Researcher: A methionine sits among the helices of the binding site on this target, a bacterial HPt domain-containing protein.

The target sequence is: MAIYYSLENLREIAEGDEDFLKELANAFLEEIPIDLGSITEAIHNDNRELAYQFAHKMKPNIEMFGIDGLKEITIIEEWSKTSKNKATVLPNLENVLVTLNHVFDELREDFQL

The starting design, an 82-residue minibinder, is: PSLEELARGFARRFLRLYAKKQAERMVDMSEEEREERLRHIERKLDKLEERFPGFEDAFPIFLEIFREELAELERKYGRKPN

The two are predicted to dock like this:
Amino acid sequence: MAIYYSLENLREIAEGDEDFLKELANAFLEEIPIDLGSITEAIHNDNRELAYQFAHKMKPNIEMFGIDGLKEITIIEEWSKTSKNKATVLPNLENVLVTLNHVFDELREDFQL
Amino acid sequence: PSLEELARGFARRFLRLYAKKQAERMVDMSEEEREERLRHIERKLDKLEERFPGFEDAFPIFLEIFREELAELERKYGRKPN
Repeated sequence: MAIYYSLENLREIAEGDEDFLKELANAFLEEIPIDLGSITEAIHNDNRELAYQFAHKMKPNIEMFGIDGLKEITIIEEWSKTSKNKATVLPNLENVLVTLNHVFDELREDFQL
Repeated sequence: PSLEELARGFARRFLRLYAKKQAERMVDMSEEEREERLRHIERKLDKLEERFPGFEDAFPIFLEIFREELAELERKYGRKPN
């Protein structure tokens, strides 16, 4: 039923263990909303080091859960290493925000969290 | 701001949960079965490490946690009356 995430990358290693998949979804829901808030604040405050750290931290979750946002978060990560104005990545941040909020809703529904 | 991502991030939680589940599955296996299973797990975690950032040293980290969990379970089973 999920539109914004996929468990394809996780199913081979989980080997049908639905409790394990639920624990991973719970970990995502505990960590990623906080990381999303942190990277948002870092970008608005032009804190390049923190923006890099949170973008880098979020990438394994985004990729492992098959979320369409890896390109966007990678652009933010790369921007943090430049002198470009933060305005150049505000659209990318907005796309990540919208996508991840959909993922949160779907995970909560799908795993009864 | 050192990279403590493995300690606090998804990769660390993943490896801890996975190691605990594998120890539970393997506590009743023979040494030969365990060795074969660990080689299988190593191959899976090596693929994970190659594909996903944040999973550096996945198998060594898994193995450390796995050994701790397995030892605890073996003490638990060793206390059963026969």

Modeller: Every structure and binding change here is computed from a model of the interface, not measured. Each step edits the best binder so far, called the reference.

Researcher: Take L48A, in the binder's second helix, with F55V, in a loop. Both original residues rest against target M64. Is this variant worse at binding than the reference?

Modeller: Yes, it is predicted to be far worse. A48 has no lasting contact, and V55 meets target P60 instead. Shrinking both side chains probably strips hydrophobic cover from M64.

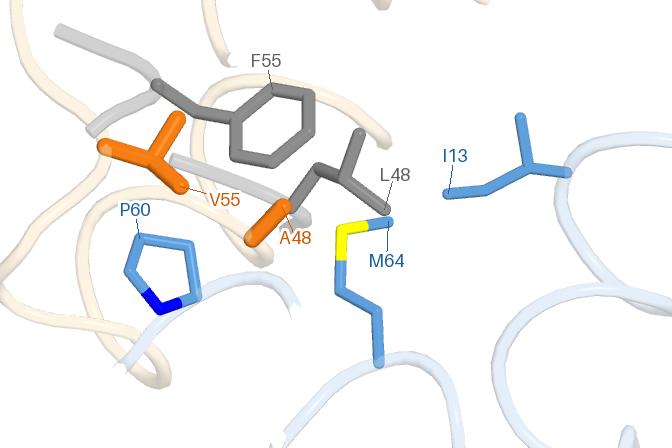
L48A and F55V near target I13, P60 and M64, with old side chains gray, new ones orange and target residues blue. In every panel, a dashed line is a polar contact in that particular model; the text goes by what most predictions agree on, which may be fewer bonds.

Researcher: R37Y replaces a second-helix salt bridge to target E15, and F52Q a loop ring against target N9, E63 and M64. I need something at least as good as the reference. Does this qualify?

Modeller: No, its predicted binding falls short. Y37 hydrogen-bonds to E15, Q52 keeps E63 and M64, and binder F55 leaves M64. The lost charge pair or thinner nonpolar packing could be responsible.

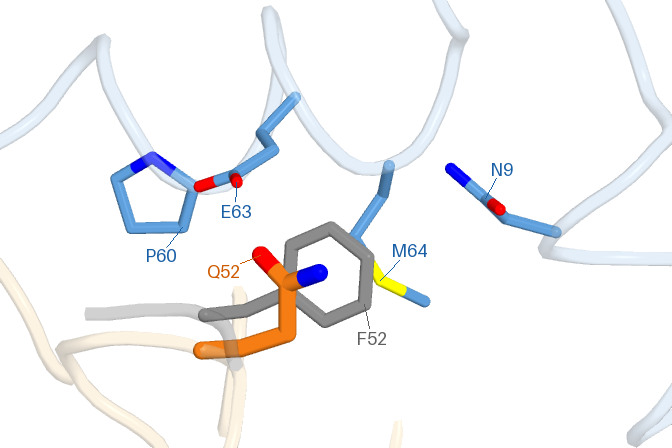
F52Q beside target N9, P60, E63 and M64.

Researcher: Would you expect L3K with F52S to help? L3, in the first helix, lies against target Q53, while F52 helps cover target M64.

Modeller: No, they should hinder engagement. K3 reaches target Y52 as well as Q53, but S52 only grazes target E63. Losing the ring seems the likelier cost.

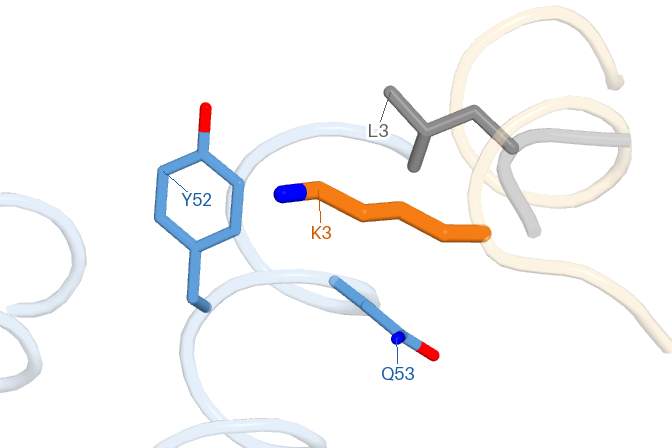
L3K beside target Y52 and Q53.

Researcher: Any benefit from R8L with R13T, in the first helix? R8 has no lasting contact; R13 lies against target A27 and forms salt bridges with E30 and E31.

Modeller: Neither benefit nor harm is predicted, so the reference stays. L8 remains unengaged, and T13 hydrogen-bonds to E31. Those salt bridges appear dispensable here.

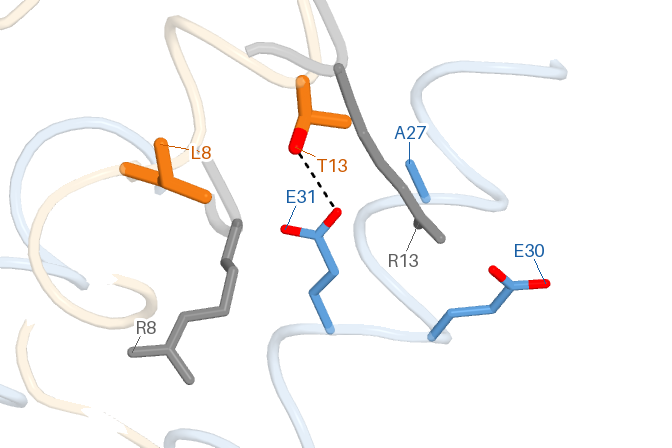
R8L and R13T with target A27, E30 and E31.

Researcher: Which way does affinity move with G9Q and R51E? G9, in the first helix, grazes target E31; R51, in the second, hydrogen-bonds to target N9.

Modeller: Upward in the prediction, and this becomes the reference. Q9 brushes target K57, E51 has no lasting partner, and binder K47 gains a salt bridge to target E12. The edited residues' contacts explain little, though replacing glycine may steady the helix.

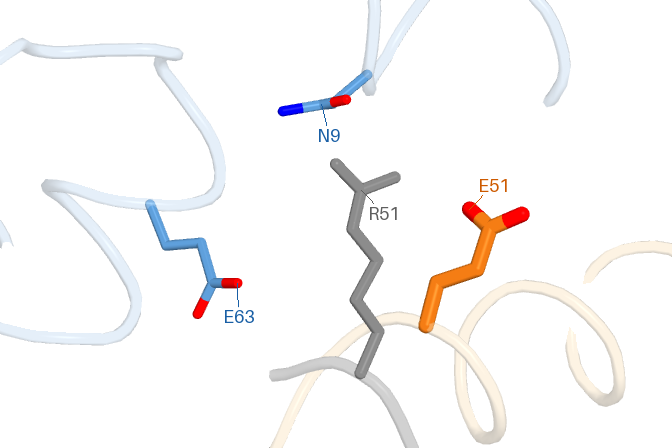
R51E near target N9 and E63.

Researcher: Assess whether L3E with K20L damages binding. L3 now lies against target Y52 and Q53; K20, also in the first helix, has no regular partner.

Modeller: It doesn't; modelled binding is stable, and the reference stays. E3 meets Y52 with a hydrogen bond, and L20 stays unengaged. Position 3 apparently tolerates a polar residue.

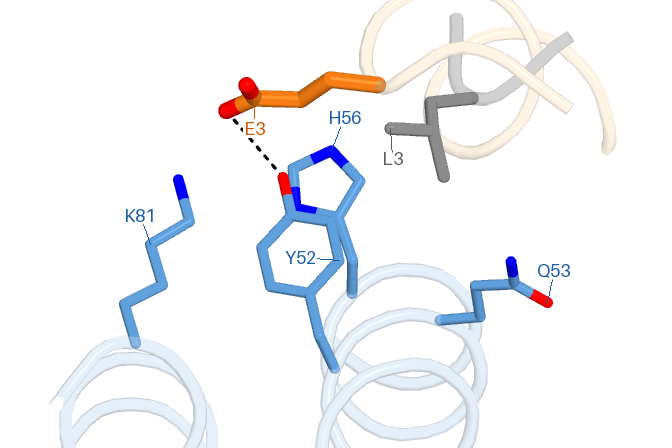
L3E with target Y52, Q53, H56 and K81.

Researcher: K47Q edits the second-helix lysine paired with target E12, and F55V the ring on target M64. Is this worse than the reference?

Modeller: Yes, far worse by prediction. Neither new residue holds a target contact. F55V recurs in a large loss, suggesting valine is too short, though the missing salt bridge may contribute.

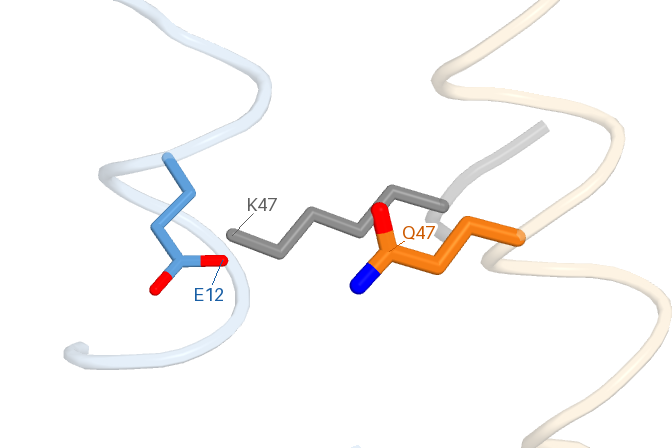
K47Q beside target E12.

Researcher: Does F14M with F52Y at least match the reference? F14, in the first helix, nestles among target L10, I13, F20 and L24; F52 meets target N9, E63 and M64.

Modeller: No, computed binding falls short. M14 retains only F20 and L24, while Y52 keeps its neighbours and adds a hydrogen bond to N9. Methionine probably fills the hydrophobic patch less well, but tyrosine could also carry a cost.

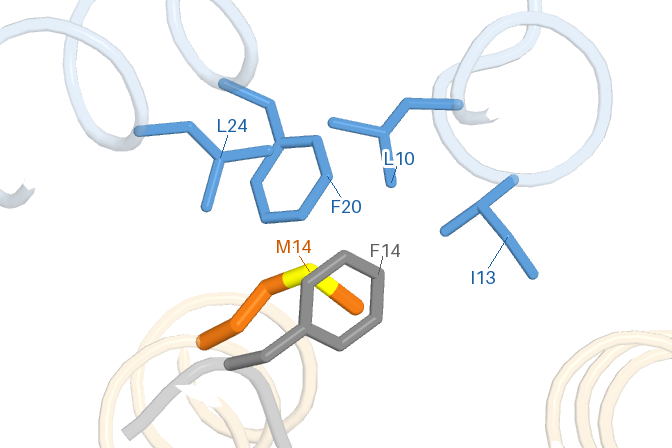
F14M among target L10, I13, F20 and L24.

Researcher: Should Q9D with R37Y help engagement? Q9 skims target K57, and R37 pairs with target E15.

Modeller: No, they are expected to hinder it. D9 has no lasting contact, and Y37 again trades the salt bridge for a hydrogen bond. That trade may hurt, as may aspartate's poor fit in helices.

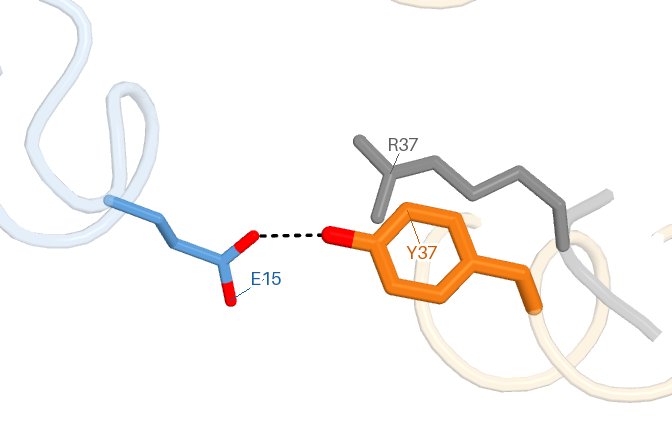
R37Y beside target E15.

Researcher: Any benefit from L6K with L45N? L6, in the first helix, lies against target Q53 and K57; L45, in the second, against target I13.

Modeller: None; the pair is a large predicted liability. K6 keeps both neighbours, while N45 loses I13. Placing like charges together and removing a hydrophobic contact are both plausible causes.

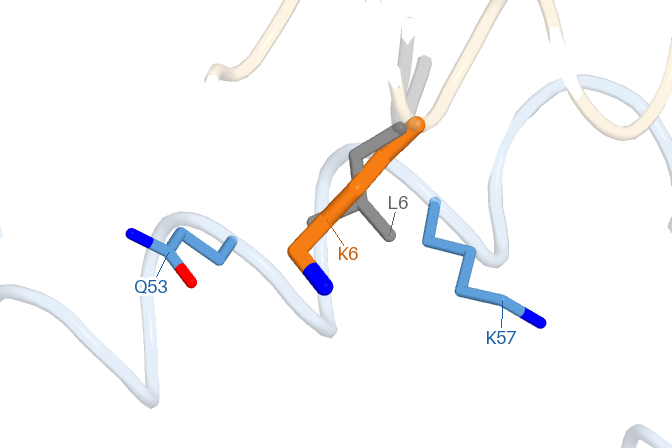
L6K beside target Q53 and K57.

Researcher: Where does affinity go with Q9W and F55L, replacing a light touch on target K57 and the ring on target M64?

Modeller: Sharply downward, in the model. W9 lies against target E31, displacing perhaps binder R13, which loses its packing there. L55 still reaches M64, so leucine may be a poor substitute for the ring, but the contacts don't explain so large a drop.

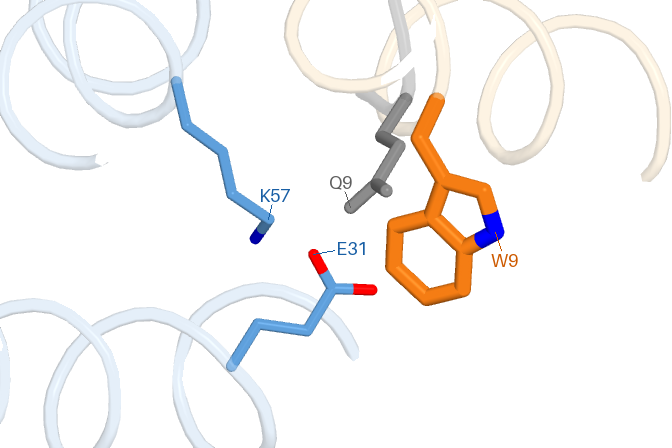
Q9W near target E31 and K57.

Researcher: Assess whether A7H with F10Q, in the first helix, damages binding. A7 skims target H56 and P60; F10 sits against target P60, N61, M64 and F65.

Modeller: It does; predicted binding suffers badly. H7 hydrogen-bonds to H56, but Q10 makes only glancing contacts with polar residues. Leaving that largely nonpolar patch without a ring is the likely cost.

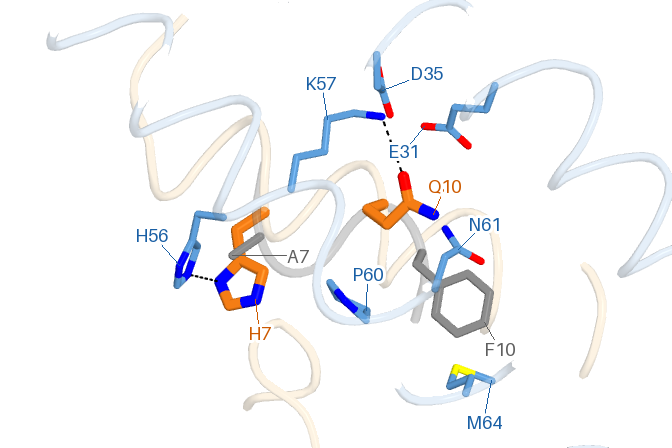
A7H and F10Q with target E31, D35, H56, K57, P60, N61 and M64.

Researcher: Is K47R with F52S worse than the reference? K47 pairs with target E12, and F52 covers target N9, E63 and M64.

Modeller: Yes, much worse in the prediction. R47 loses the salt bridge despite keeping its charge, and S52 scarcely reaches M64. Serine again looks too small, although either edit could contribute.

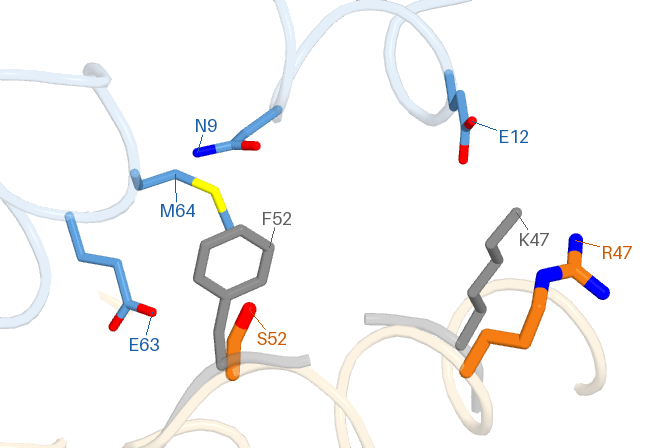
K47R and F52S with target N9, E12, E63 and M64.

Researcher: F10H changes the ring on target P60, N61, M64 and F65, and P53Q a loop residue grazing target E63. Does this clear the reference's bar?

Modeller: Yes, it is a predicted match, though not carried forward. H10 keeps all but F65 and hydrogen-bonds to N61; Q53 brushes target H56, K59 and P60. A flat ring may preserve packing that glutamine at position 10 cannot.

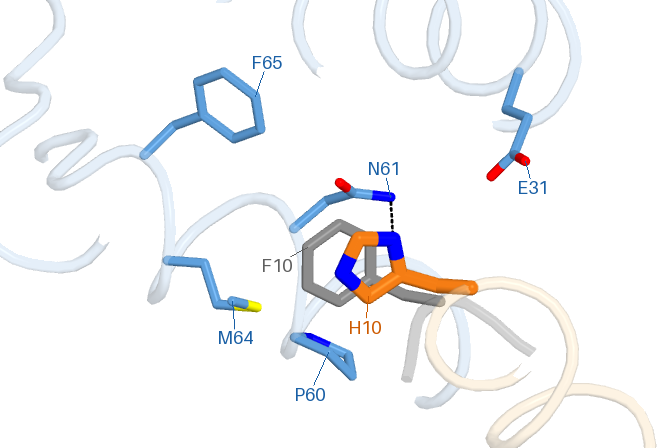
F10H with target E31, P60, N61, M64 and F65.

Researcher: Would you expect L3P with L17G to help? L3 lies against target Y52 and Q53, and L17, further along the first helix, against target F20 and E23.

Modeller: Yes, a large gain is predicted, making this the reference. The binder shifts: P3 meets target Q53, H56 and K57, while G17 just skims E23. Binder L6 gains target F54, and binder F10 gains target A27 and F28. Removing bulk may permit the new seating, but neither edit can be credited alone.

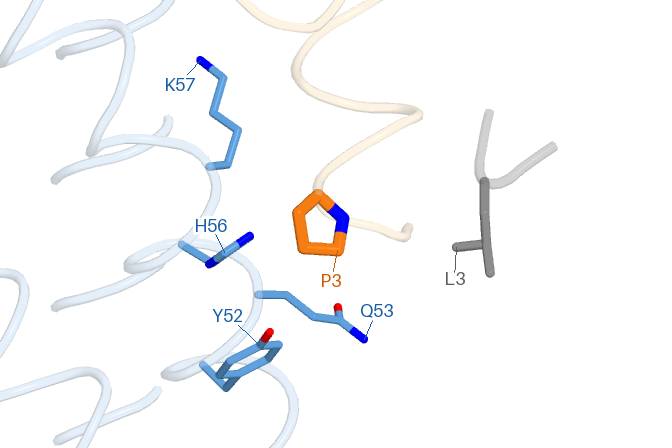
L3P near target Y52, Q53, H56 and K57, with the old binder laid onto the new pose.

Researcher: Any benefit from Q9N with K47A? Q9 now grazes target E31, while K47 lies on target I13 and pairs with E15.

Modeller: No predicted benefit or harm, so neither is kept. N9 still grazes E31, and A47 retains I13. The salt bridge seems unnecessary in this pose.

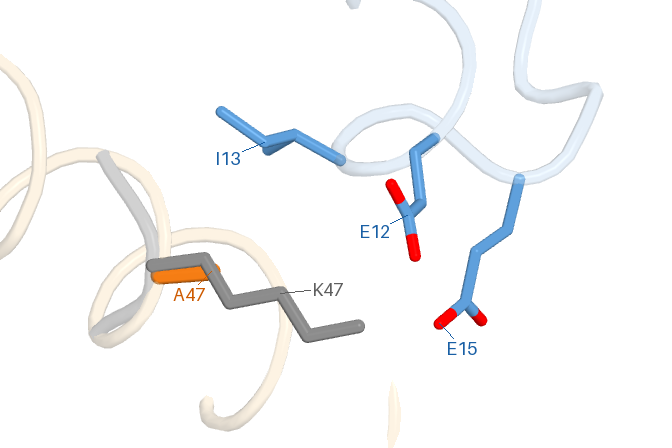
K47A with target E12, I13 and E15.

Researcher: Which way does affinity move with A7L and K21R, in the first helix? A7 skims target K57, and K21 rests on target D19.

Modeller: Nowhere; computed affinity stays put, as does the reference. L7 settles against target K57 and P60, and R21 adds a salt bridge to D19. Why the added contacts bring no gain is unclear.

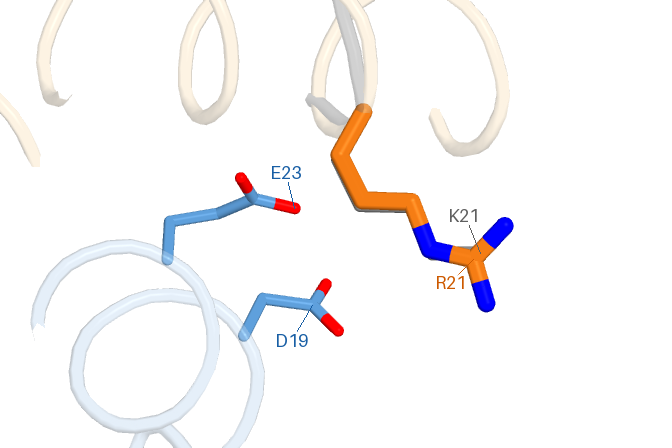
K21R beside target D19 and E23.

Researcher: Which design is best overall?

Modeller: The one carrying L3P, G9Q, L17G and R51E, predicted to bind far better than the start, with a confidently modelled interface.

Its sequence is: PSPEELARQFARRFLRGYAKKQAERMVDMSEEEREERLRHIERKLDKLEEEFPGFEDAFPIFLEIFREELAELERKYGRKPN

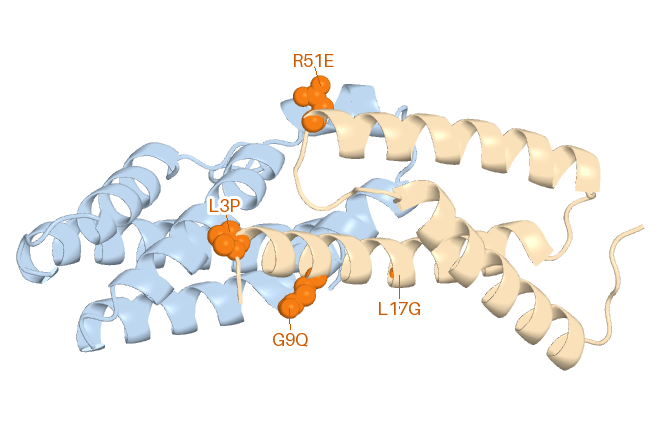
The final complex, target pale blue and binder pale orange, with side chains that differ from the start as orange spheres.

Researcher: What does this target want from a binder?

Modeller: The predictions favor rings around target M64: binder F52 and F55, plus phenylalanine or perhaps histidine at position 10. They also favor hydrophobic cover for target I13, F20 and L24, supplied by binder F14 and L48, and leucine at binder position 6 beside target F54 and K57. Proline at 3 with glycine at 17 accompanies the preferred pose, where binder Y18, R25 and K44 engage the acidic target pair D17 and D19.

Avoid shrinking those rings or trading the leucines at binder positions 6 and 45 for polar residues, and don't count on extra salt bridges. Since all edits come in pairs, each preference at a single position remains an inference.